Biochemist: A phenylalanine on a strand marks this site, with a tryptophan and a tyrosine on a nearby helix. The target is a GCN5-related N-acetyltransferase from Chthoniobacter, and the binder is a nanobody, numbered sequentially rather than by an antibody scheme.

Target: MPSLARPVASLAIRSASEAEIPALRALAEKIWRESYVELLTPGQIDYMLAWMYAPETIARELREGVIWEIAWLDSEMIGFHSCTFEPEPRRLKLNKLYLLPEQQGLGFGQQLLERVHALAAERGAGAVWLQVNKQNARALRAYERAGYAVERSTVFDIGGGYVMDDFILTRAISLP

Starting nanobody: EVQLVESGGGLVQAGGSLRLSCVASGISLSFSPLAWYRQPPGNERDWVATIIGDSTNYADSVKGRFTVSRDNAKNTLYLQMNSLEPEDTATYYCWDYDRSIWGQGTLVTVSS

Folding the sequences together gives this model.
């Protein structure tokens, strides 16, 4: 059963520019409202989008060296990721990884993760780690298949009556 | 190196005030979701207050008495605690959601 689920198309995955921030924010909103409709209330989605994807926050992160890359299929933005390099210990935090729902299940998520792992290796990071909602079964299965394991659990009150109830997942990165 | 360091704890009489500070190094606190938690002696860590951008939220037990704020120029999170009660006795921790890290804590003791 090898390769039946893999797409023939390859993504172009490249750095976001400040000029692209409005389109990236709009993409994030579309993905969130379609993907989280059964997990989060509309009010919670609004609350989290406001602090996670504020355009001025993204712009500052780009200037401070946070990695933001957009996944392109031809001329269409279909997803993105954001990573932060940590120097001590040397690790890469995967902050965000998202695809349009209609582009999921086609191998594109794997291509984004492979890009993230390549960035980690390029920077000499021995591991990639991330936070994922415990109830996000689809994401958890995808990360497990990609070699991530649960390191620990965490709960963070974000106000407004909402919490982030996450697993912390970690994957070792082989360095050349 | 990424660190959060709390300070400003101490012994205070009921009805008094303290201001706690949490200084970050190796990260910017701007727009990061930040929170104060506290751990009373022999108990679990309880949420106190959260600040995200300009929005603040508080546990019911501290509303009207505690104020969370941040000073981006000093890369510092503050907790102003007024009208302190013996029930506020705890080790106070700051938490940075984006980095998933705690500070080391600062002890507040409120005597009657």
């Amino acid at each position: 059963m090898p390769s039946l689920a893999r797409p023939v198309a390859s993504l172009a995955i490249r750095s976001a520019s400040e000029a692209e921030i409005p389109a990236l924010r709009a993409l994030a909103e579309k993905i969130w409202r379609e993907s989280y409709v059964e997990l989060l209330t509309p009010g919670q989605i609004d609350y989290m989008l406001a602090w996670m994807y504020a355009p001025e926050t993204i712009a500052r992160e780009l200037r401070e060296g946070v990695i933001w890359e957009i996944a392109w299929l031809d001329s269409e933005m279909i997803g993105f990721h954001s990573c932060t390099f940590e120097p001590e210990p040397r690790r890469l935090k995967l902050n965000k990884l998202y695809l349009l729902p209609e582009q999921q299940g086609l191998g594109f998520g794997q291509q984004l993760l492979e890009r993230v792992h390549a960035l980690a290796a390029e920077r000499g990071a021995g591991a990639v780690w991330l936070q994922v909602n415990k109830q996000n079964a689809r994401a958890l299965r995808a990360y497990e298949r990609a070699g991530y394991a649960v390191e620990r659990s965490t709960v963070f009150d974000i106000g407004g009556g909402y919490v982030m109830d996450d697993f912390i997942l970690t994957r070792a990165i082989s360095l050349p | 190196e990424v660190q959060l360091v709390e300070s400003g704890g101490g012994l205070v009489q009921a009805g008094g005030s303290l201001r706690l500070s949490c200084v970050a190094s190796g990260i910017s606190l701007s727009f990061s979701p930040l929170a104060w938690y506290r751990q009373p002696p022999g108990n679990e860590r309880d949420w106190v207050a959260t600040i995200i951008g300009d929005s603040t939220n508080y546990a019911d037990s501290v509303k009207g008495r505690f104020t969370v704020s941040r000073d981006n120029a000093k890369n510092t999170l503050y907790l102003q605690m007024n009208s302190l009660e013996p029930e506020d006795t705890a080790t106070y921790y700051c938490w940075d959601y984006d980095r998933s890290i705690w500070g080391q804590g600062t002890l507040v003791t409120v005597s009657s």

How do they meet?

Structural biologist: The structures and binding effects are all predictions, so experiments might show otherwise. That phenylalanine, target F156, lies against binder P33, A35, W95 and Y97. Binder I52 touches the helix at target Y47 and W51.

Biochemist: With that nanobody as the template, what about F to Y at position 31 and R to I at position 99?

Structural biologist: Predicted affinity decreases. In CDR1, F31 rests against target E56, T57 and R60, while R99 in CDR3 only grazes target E86 and W129. The candidate has no reliable placement, and neither substitution can be blamed alone.

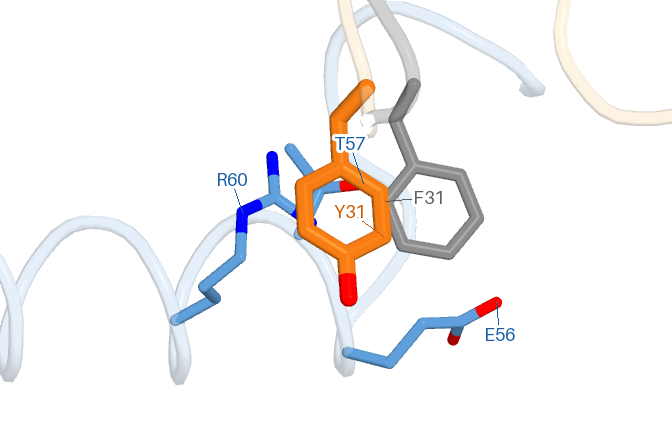
F to Y at position 31, overlaid on the earlier pose, with the old side chain gray, the new orange, and target E56, T57 and R60 blue. Dashes in these pictures mark polar contacts in a single prediction; some don't hold up in repeat predictions, and the text doesn't count them.

Biochemist: And P to Y at position 33, in CDR1?

Structural biologist: Predicted affinity is about the same. Tyrosine keeps proline's contacts with target W51 and F156 and adds M164. Binder D54 gains a salt bridge to target R60, but binder T50 and I52 lose some packing, so the changes may cancel. The template keeps proline.

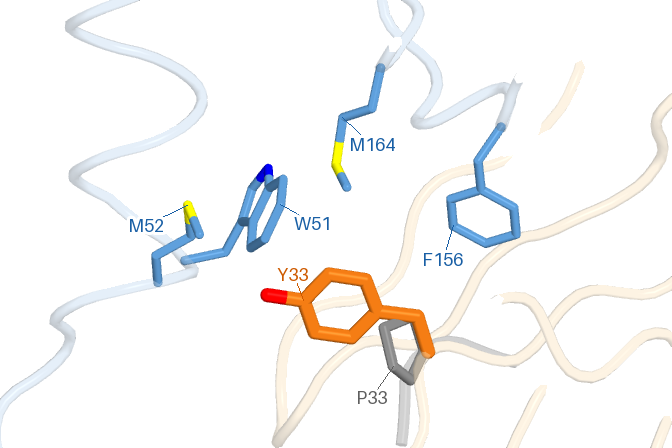
P to Y at position 33 near target W51, F156 and M164, with the old binder overlaid on the new pose.

Biochemist: What about N to S at position 57 with S to Y at position 100?

Structural biologist: The pair gives a predicted loss. In CDR2, N57 touches target G159 and hydrogen-bonds to the G160 backbone; in CDR3, S100 meets target W129. Serine might fall short or tyrosine might crowd its neighbours, but the candidate's pose is too uncertain to tell.

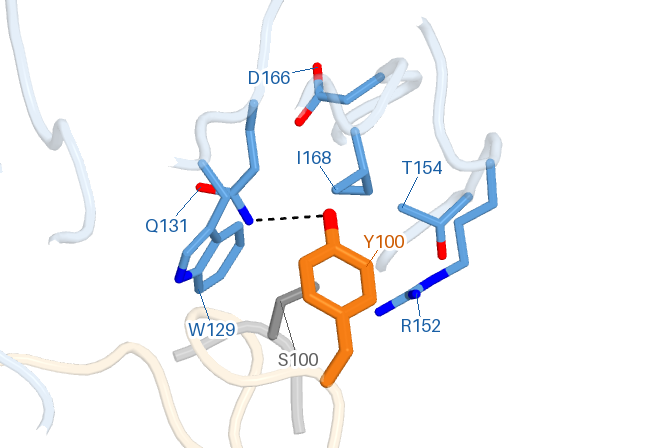
S to Y at position 100, beside target W129, Q131 and R152.

Biochemist: How does Y to K at position 97, in CDR3, fare?

Structural biologist: The predicted effect is negative. Tyrosine lies against target W51, Q131, F156 and M164 and hydrogen-bonds to D166. A flexible, charged lysine may suit that largely nonpolar patch poorly, though its contacts are unresolved.

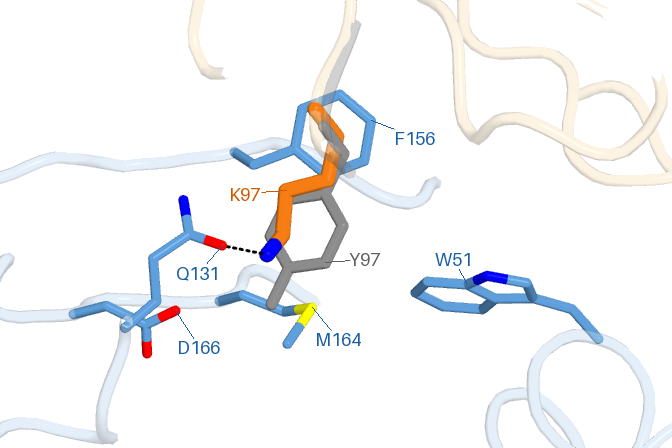
Y to K at position 97, among target W51, F156, M164 and D166.

Biochemist: And S to A at position 100?

Structural biologist: Predicted affinity increases, and this candidate becomes the template. Alanine still touches target W129, and its backbone gains a hydrogen bond to target R152. Binder W95 also reaches target T154. Removing the hydroxyl may let CDR3 settle against the strand.

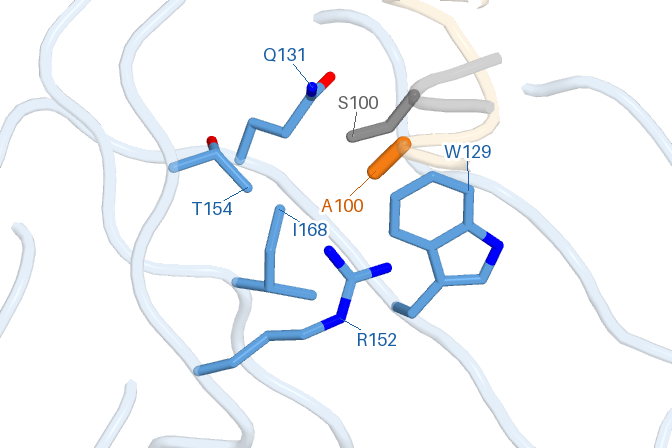
S to A at position 100, beside target W129, R152 and T154.

Biochemist: What follows from N to G at position 57 with D to E at position 98?

Structural biologist: A predicted loss. Binder N57 touches target G159, and the backbone of D98, in CDR3, bonds to target K93. Glycine removes a side chain and glutamate lengthens one, but without a dependable pose the cause stays open.

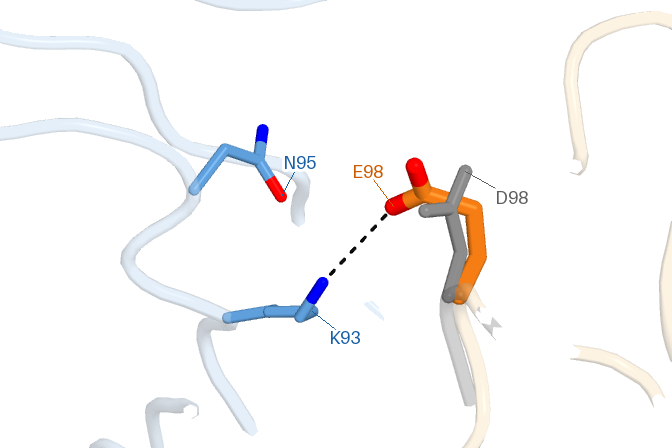
D to E at position 98, near target K93 and N95.

Biochemist: What about Y to N at position 97?

Structural biologist: The predicted effect is roughly neutral, so the template stands. Asparagine keeps target F156 but exchanges Q131, M164 and D166 for a hydrogen bond to T154. The nanobody shifts, bringing its I52 onto target F156 and its P33 off target W51. The new contacts may offset the missing ring.

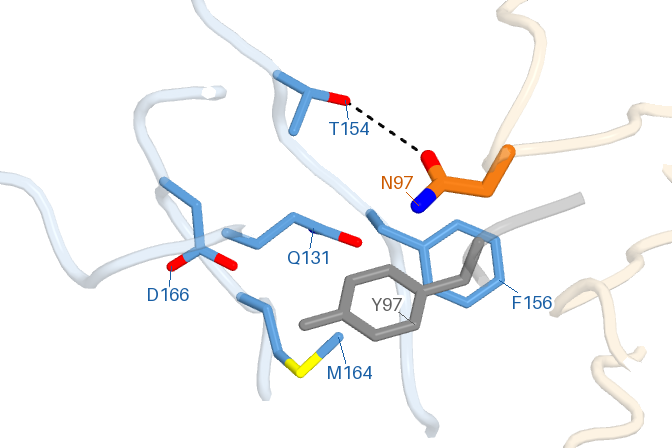
Y to N at position 97, among target Q131, T154 and F156.

Biochemist: And P to F at position 33?

Structural biologist: Predicted affinity decreases sharply. Proline sits against target W51 and F156, whereas this candidate cannot be placed with confidence. Bulk alone is a doubtful explanation, since the starting template tolerates tyrosine here.

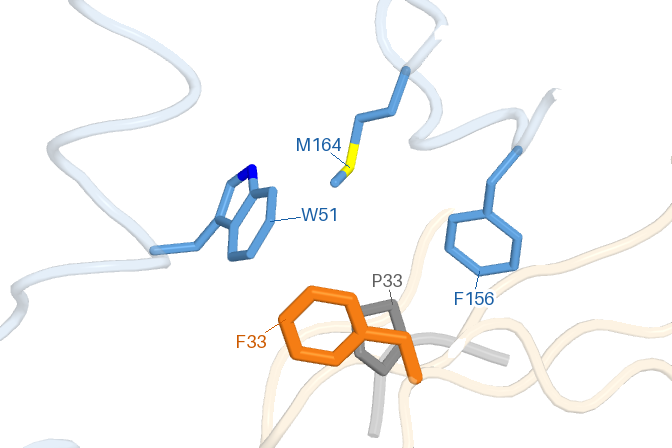
P to F at position 33, near target W51, F156 and M164.

Biochemist: What does I to D at position 52, in CDR2, do?

Structural biologist: It brings a predicted loss. Isoleucine nestles against target W51 and I158. Burying a charge against those nonpolar side chains is probably costly, although no trustworthy pose shows it.

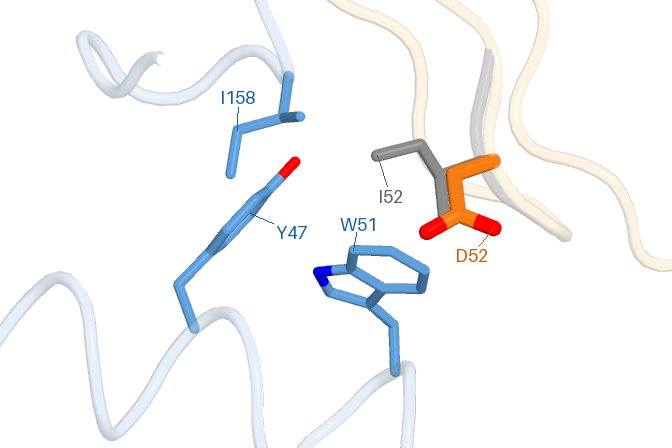
I to D at position 52, overlaid on the earlier pose near target Y47, W51 and I158.

Biochemist: How about N to R at position 57 with Y to L at position 97?

Structural biologist: The predicted effect is strongly negative. Arginine adds bulk where asparagine meets target G159, and leucine lacks both the ring that meets target F156 and the hydroxyl for target D166. Either could matter, and the new contacts are uncertain.

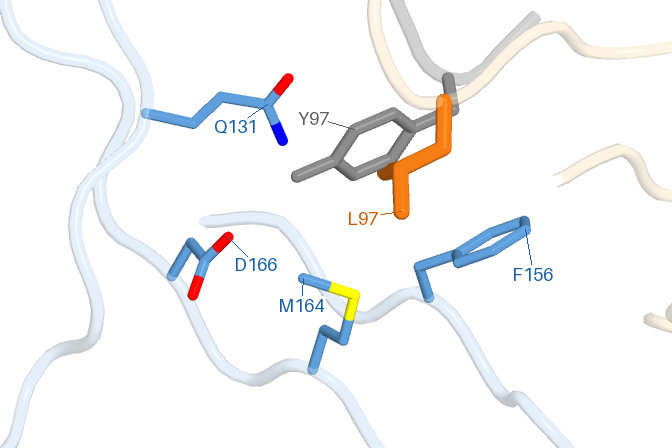
Y to L at position 97, among target Q131, F156, M164 and D166.

Biochemist: And I to M at position 52 with A to S at position 100?

Structural biologist: Predicted affinity holds about level. Methionine preserves the packing with target W51 and I158, as a nonpolar replacement might. Serine hydrogen-bonds to target R152 but lacks alanine's contact with W129. Their separate effects are unknown, and neither is kept.

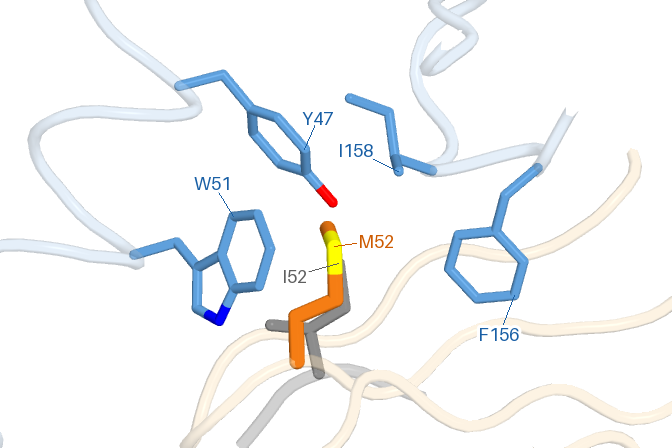
I to M at position 52, near target W51, F156 and I158.

Biochemist: What about S to F at position 55 with Y to N at position 97?

Structural biologist: A large predicted gain, and both enter the template. In CDR2, S55 only brushes target Y47, whereas phenylalanine lies against both Y47 and W51. Binder N97 again trades tyrosine's wider contacts for a bond to target T154 while keeping F156. The pose shifts, and binder D54 forms a salt bridge with target R60. Since asparagine alone is about neutral, the new aromatic packing probably drives the gain, though it may depend on having asparagine too.

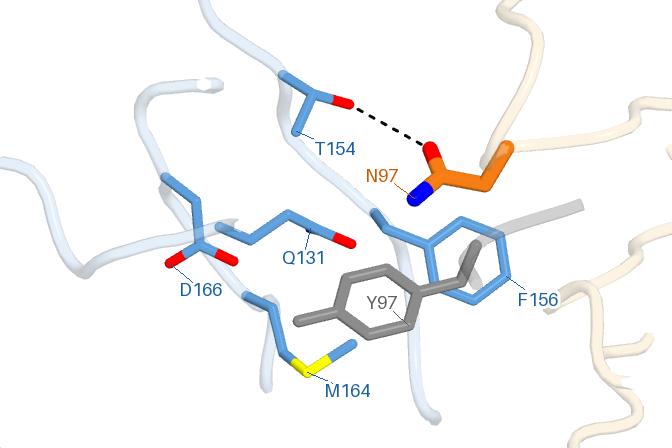
Y to N at position 97, with target Q131, T154, F156 and M164.

Biochemist: How does D to E at position 98 fare here?

Structural biologist: Predicted affinity decreases. Aspartate now makes a salt bridge with target K93. Glutamate keeps the contacts with target W129 and R152 but loses that bridge, while remaining near the negatively charged target E86. The extra length seems to misplace the charge.

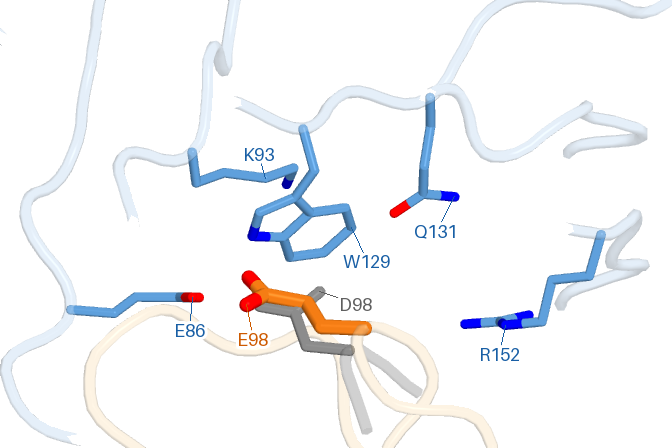
D to E at position 98, among target E86, K93, W129 and R152.

Biochemist: And P to Y at position 33 on this template?

Structural biologist: The predicted effect is positive, and tyrosine is carried forward. Proline here touches only target F156; tyrosine adds Q131 and M164. Binder N97 gains a backbone bond to target R152, although binder D98 loses packing against target K93. Binder Y97 covers Q131 and M164 in the earlier templates, so its removal may explain why a previously neutral substitution now helps.

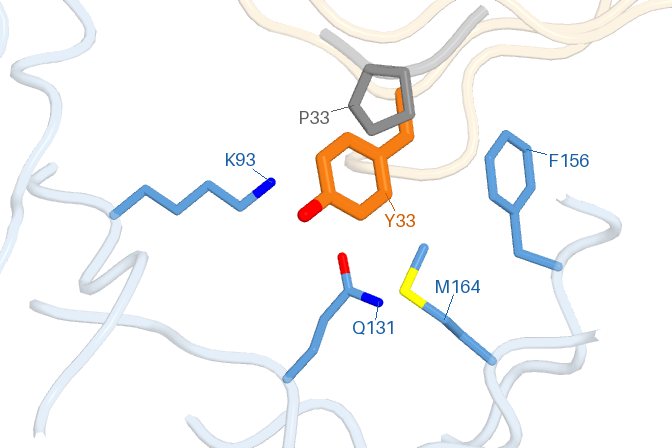
P to Y at position 33, beside target Q131, F156 and M164.

Biochemist: What about Y to F at position 33 with F to L at position 55?

Structural biologist: The predicted loss is large. Without its hydroxyl, binder residue 33 keeps target F156 and M164 but loses Q131. Leucine keeps target W51 but loses Y47, and framework W47 of the binder parts from target I158. Both substitutions may contribute.

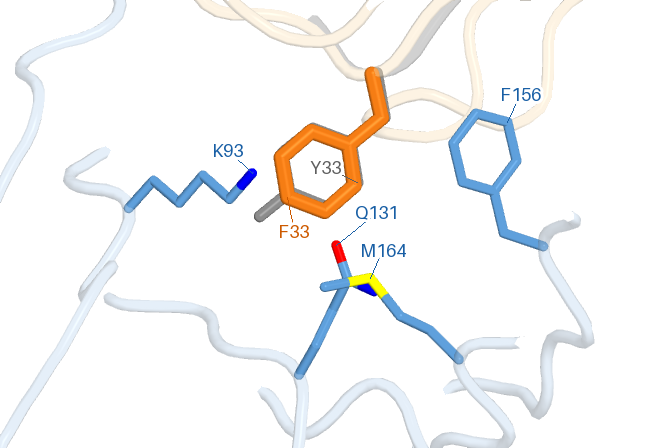
Y to F at position 33, beside target Q131, F156 and M164.

Biochemist: And F to R at position 55?

Structural biologist: Predicted affinity decreases steeply. Like leucine, arginine touches target W51 but not Y47, and binder W47 again loses target I158. This substitution comes alone, which strengthens the case for a ring spanning both target aromatics.

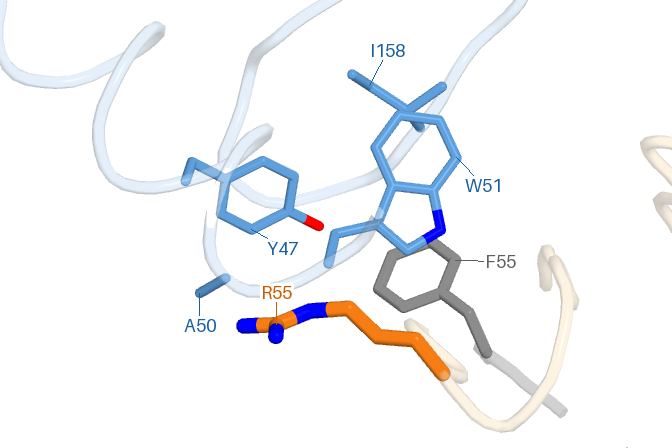
F to R at position 55, near target Y47, W51 and I158.

Biochemist: What does N to Q at position 57 do?

Structural biologist: Its predicted effect is negative. Glutamine retains asparagine's hydrogen bond to target Y47 and contact with G159, and even adds packing against Y47. Binder W47 loses target I158, but the contacts do not clearly explain the result.

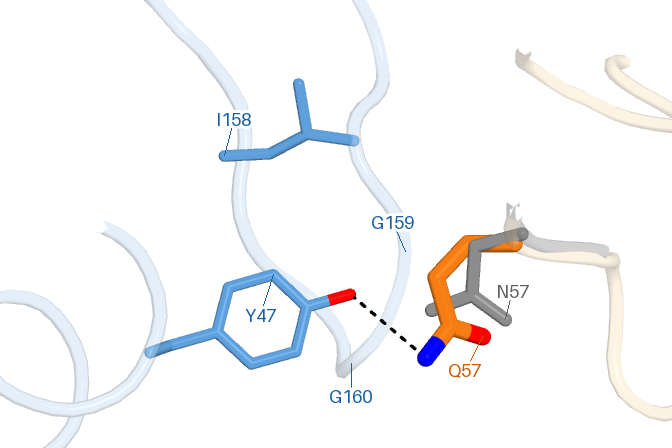
N to Q at position 57, near target Y47, I158 and G159.

Biochemist: Which design comes out best overall?

Structural biologist: The one carrying P to Y at position 33, S to F at position 55, Y to N at position 97 and S to A at position 100. Its predicted affinity is far above the starting nanobody's, and its interface is modelled with confidence.

Final nanobody: EVQLVESGGGLVQAGGSLRLSCVASGISLSFSYLAWYRQPPGNERDWVATIIGDFTNYADSVKGRFTVSRDNAKNTLYLQMNSLEPEDTATYYCWDNDRAIWGQGTLVTVSS

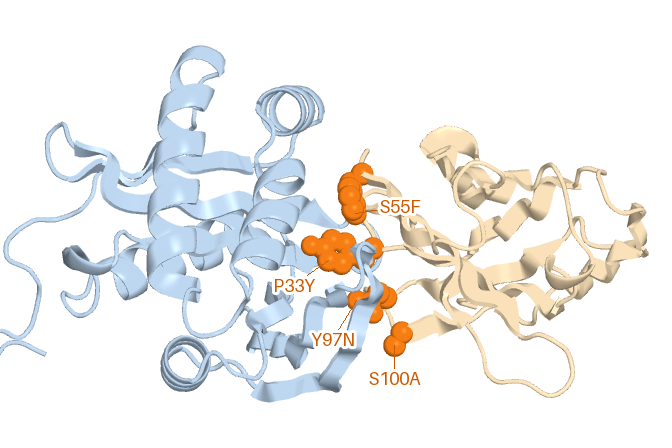
The final complex, with the target pale blue, the binder pale orange and the side chains that differ from the start as orange spheres.

Biochemist: So what does this target want from a binder?

Structural biologist: The predictions favor covering its aromatic residues. Binder F55 spans target Y47 and W51, a nonpolar residue at binder position 52 links target W51 and F156, and binder Y33, A35, T50, W95 and N97 surround F156. Tyrosine at position 33 is favored once F55 and the compact, polar N97 are present.

Around that core, they favor alanine at binder position 100, asparagine at 57, and salt bridges from binder D54, D98 and R99 to target R60, K93 and E86, respectively. They disfavor aspartate at binder position 52, arginine at 55, lysine at 97 and phenylalanine at 33. At positions 57 and 98, even one extra methylene lowers predicted affinity.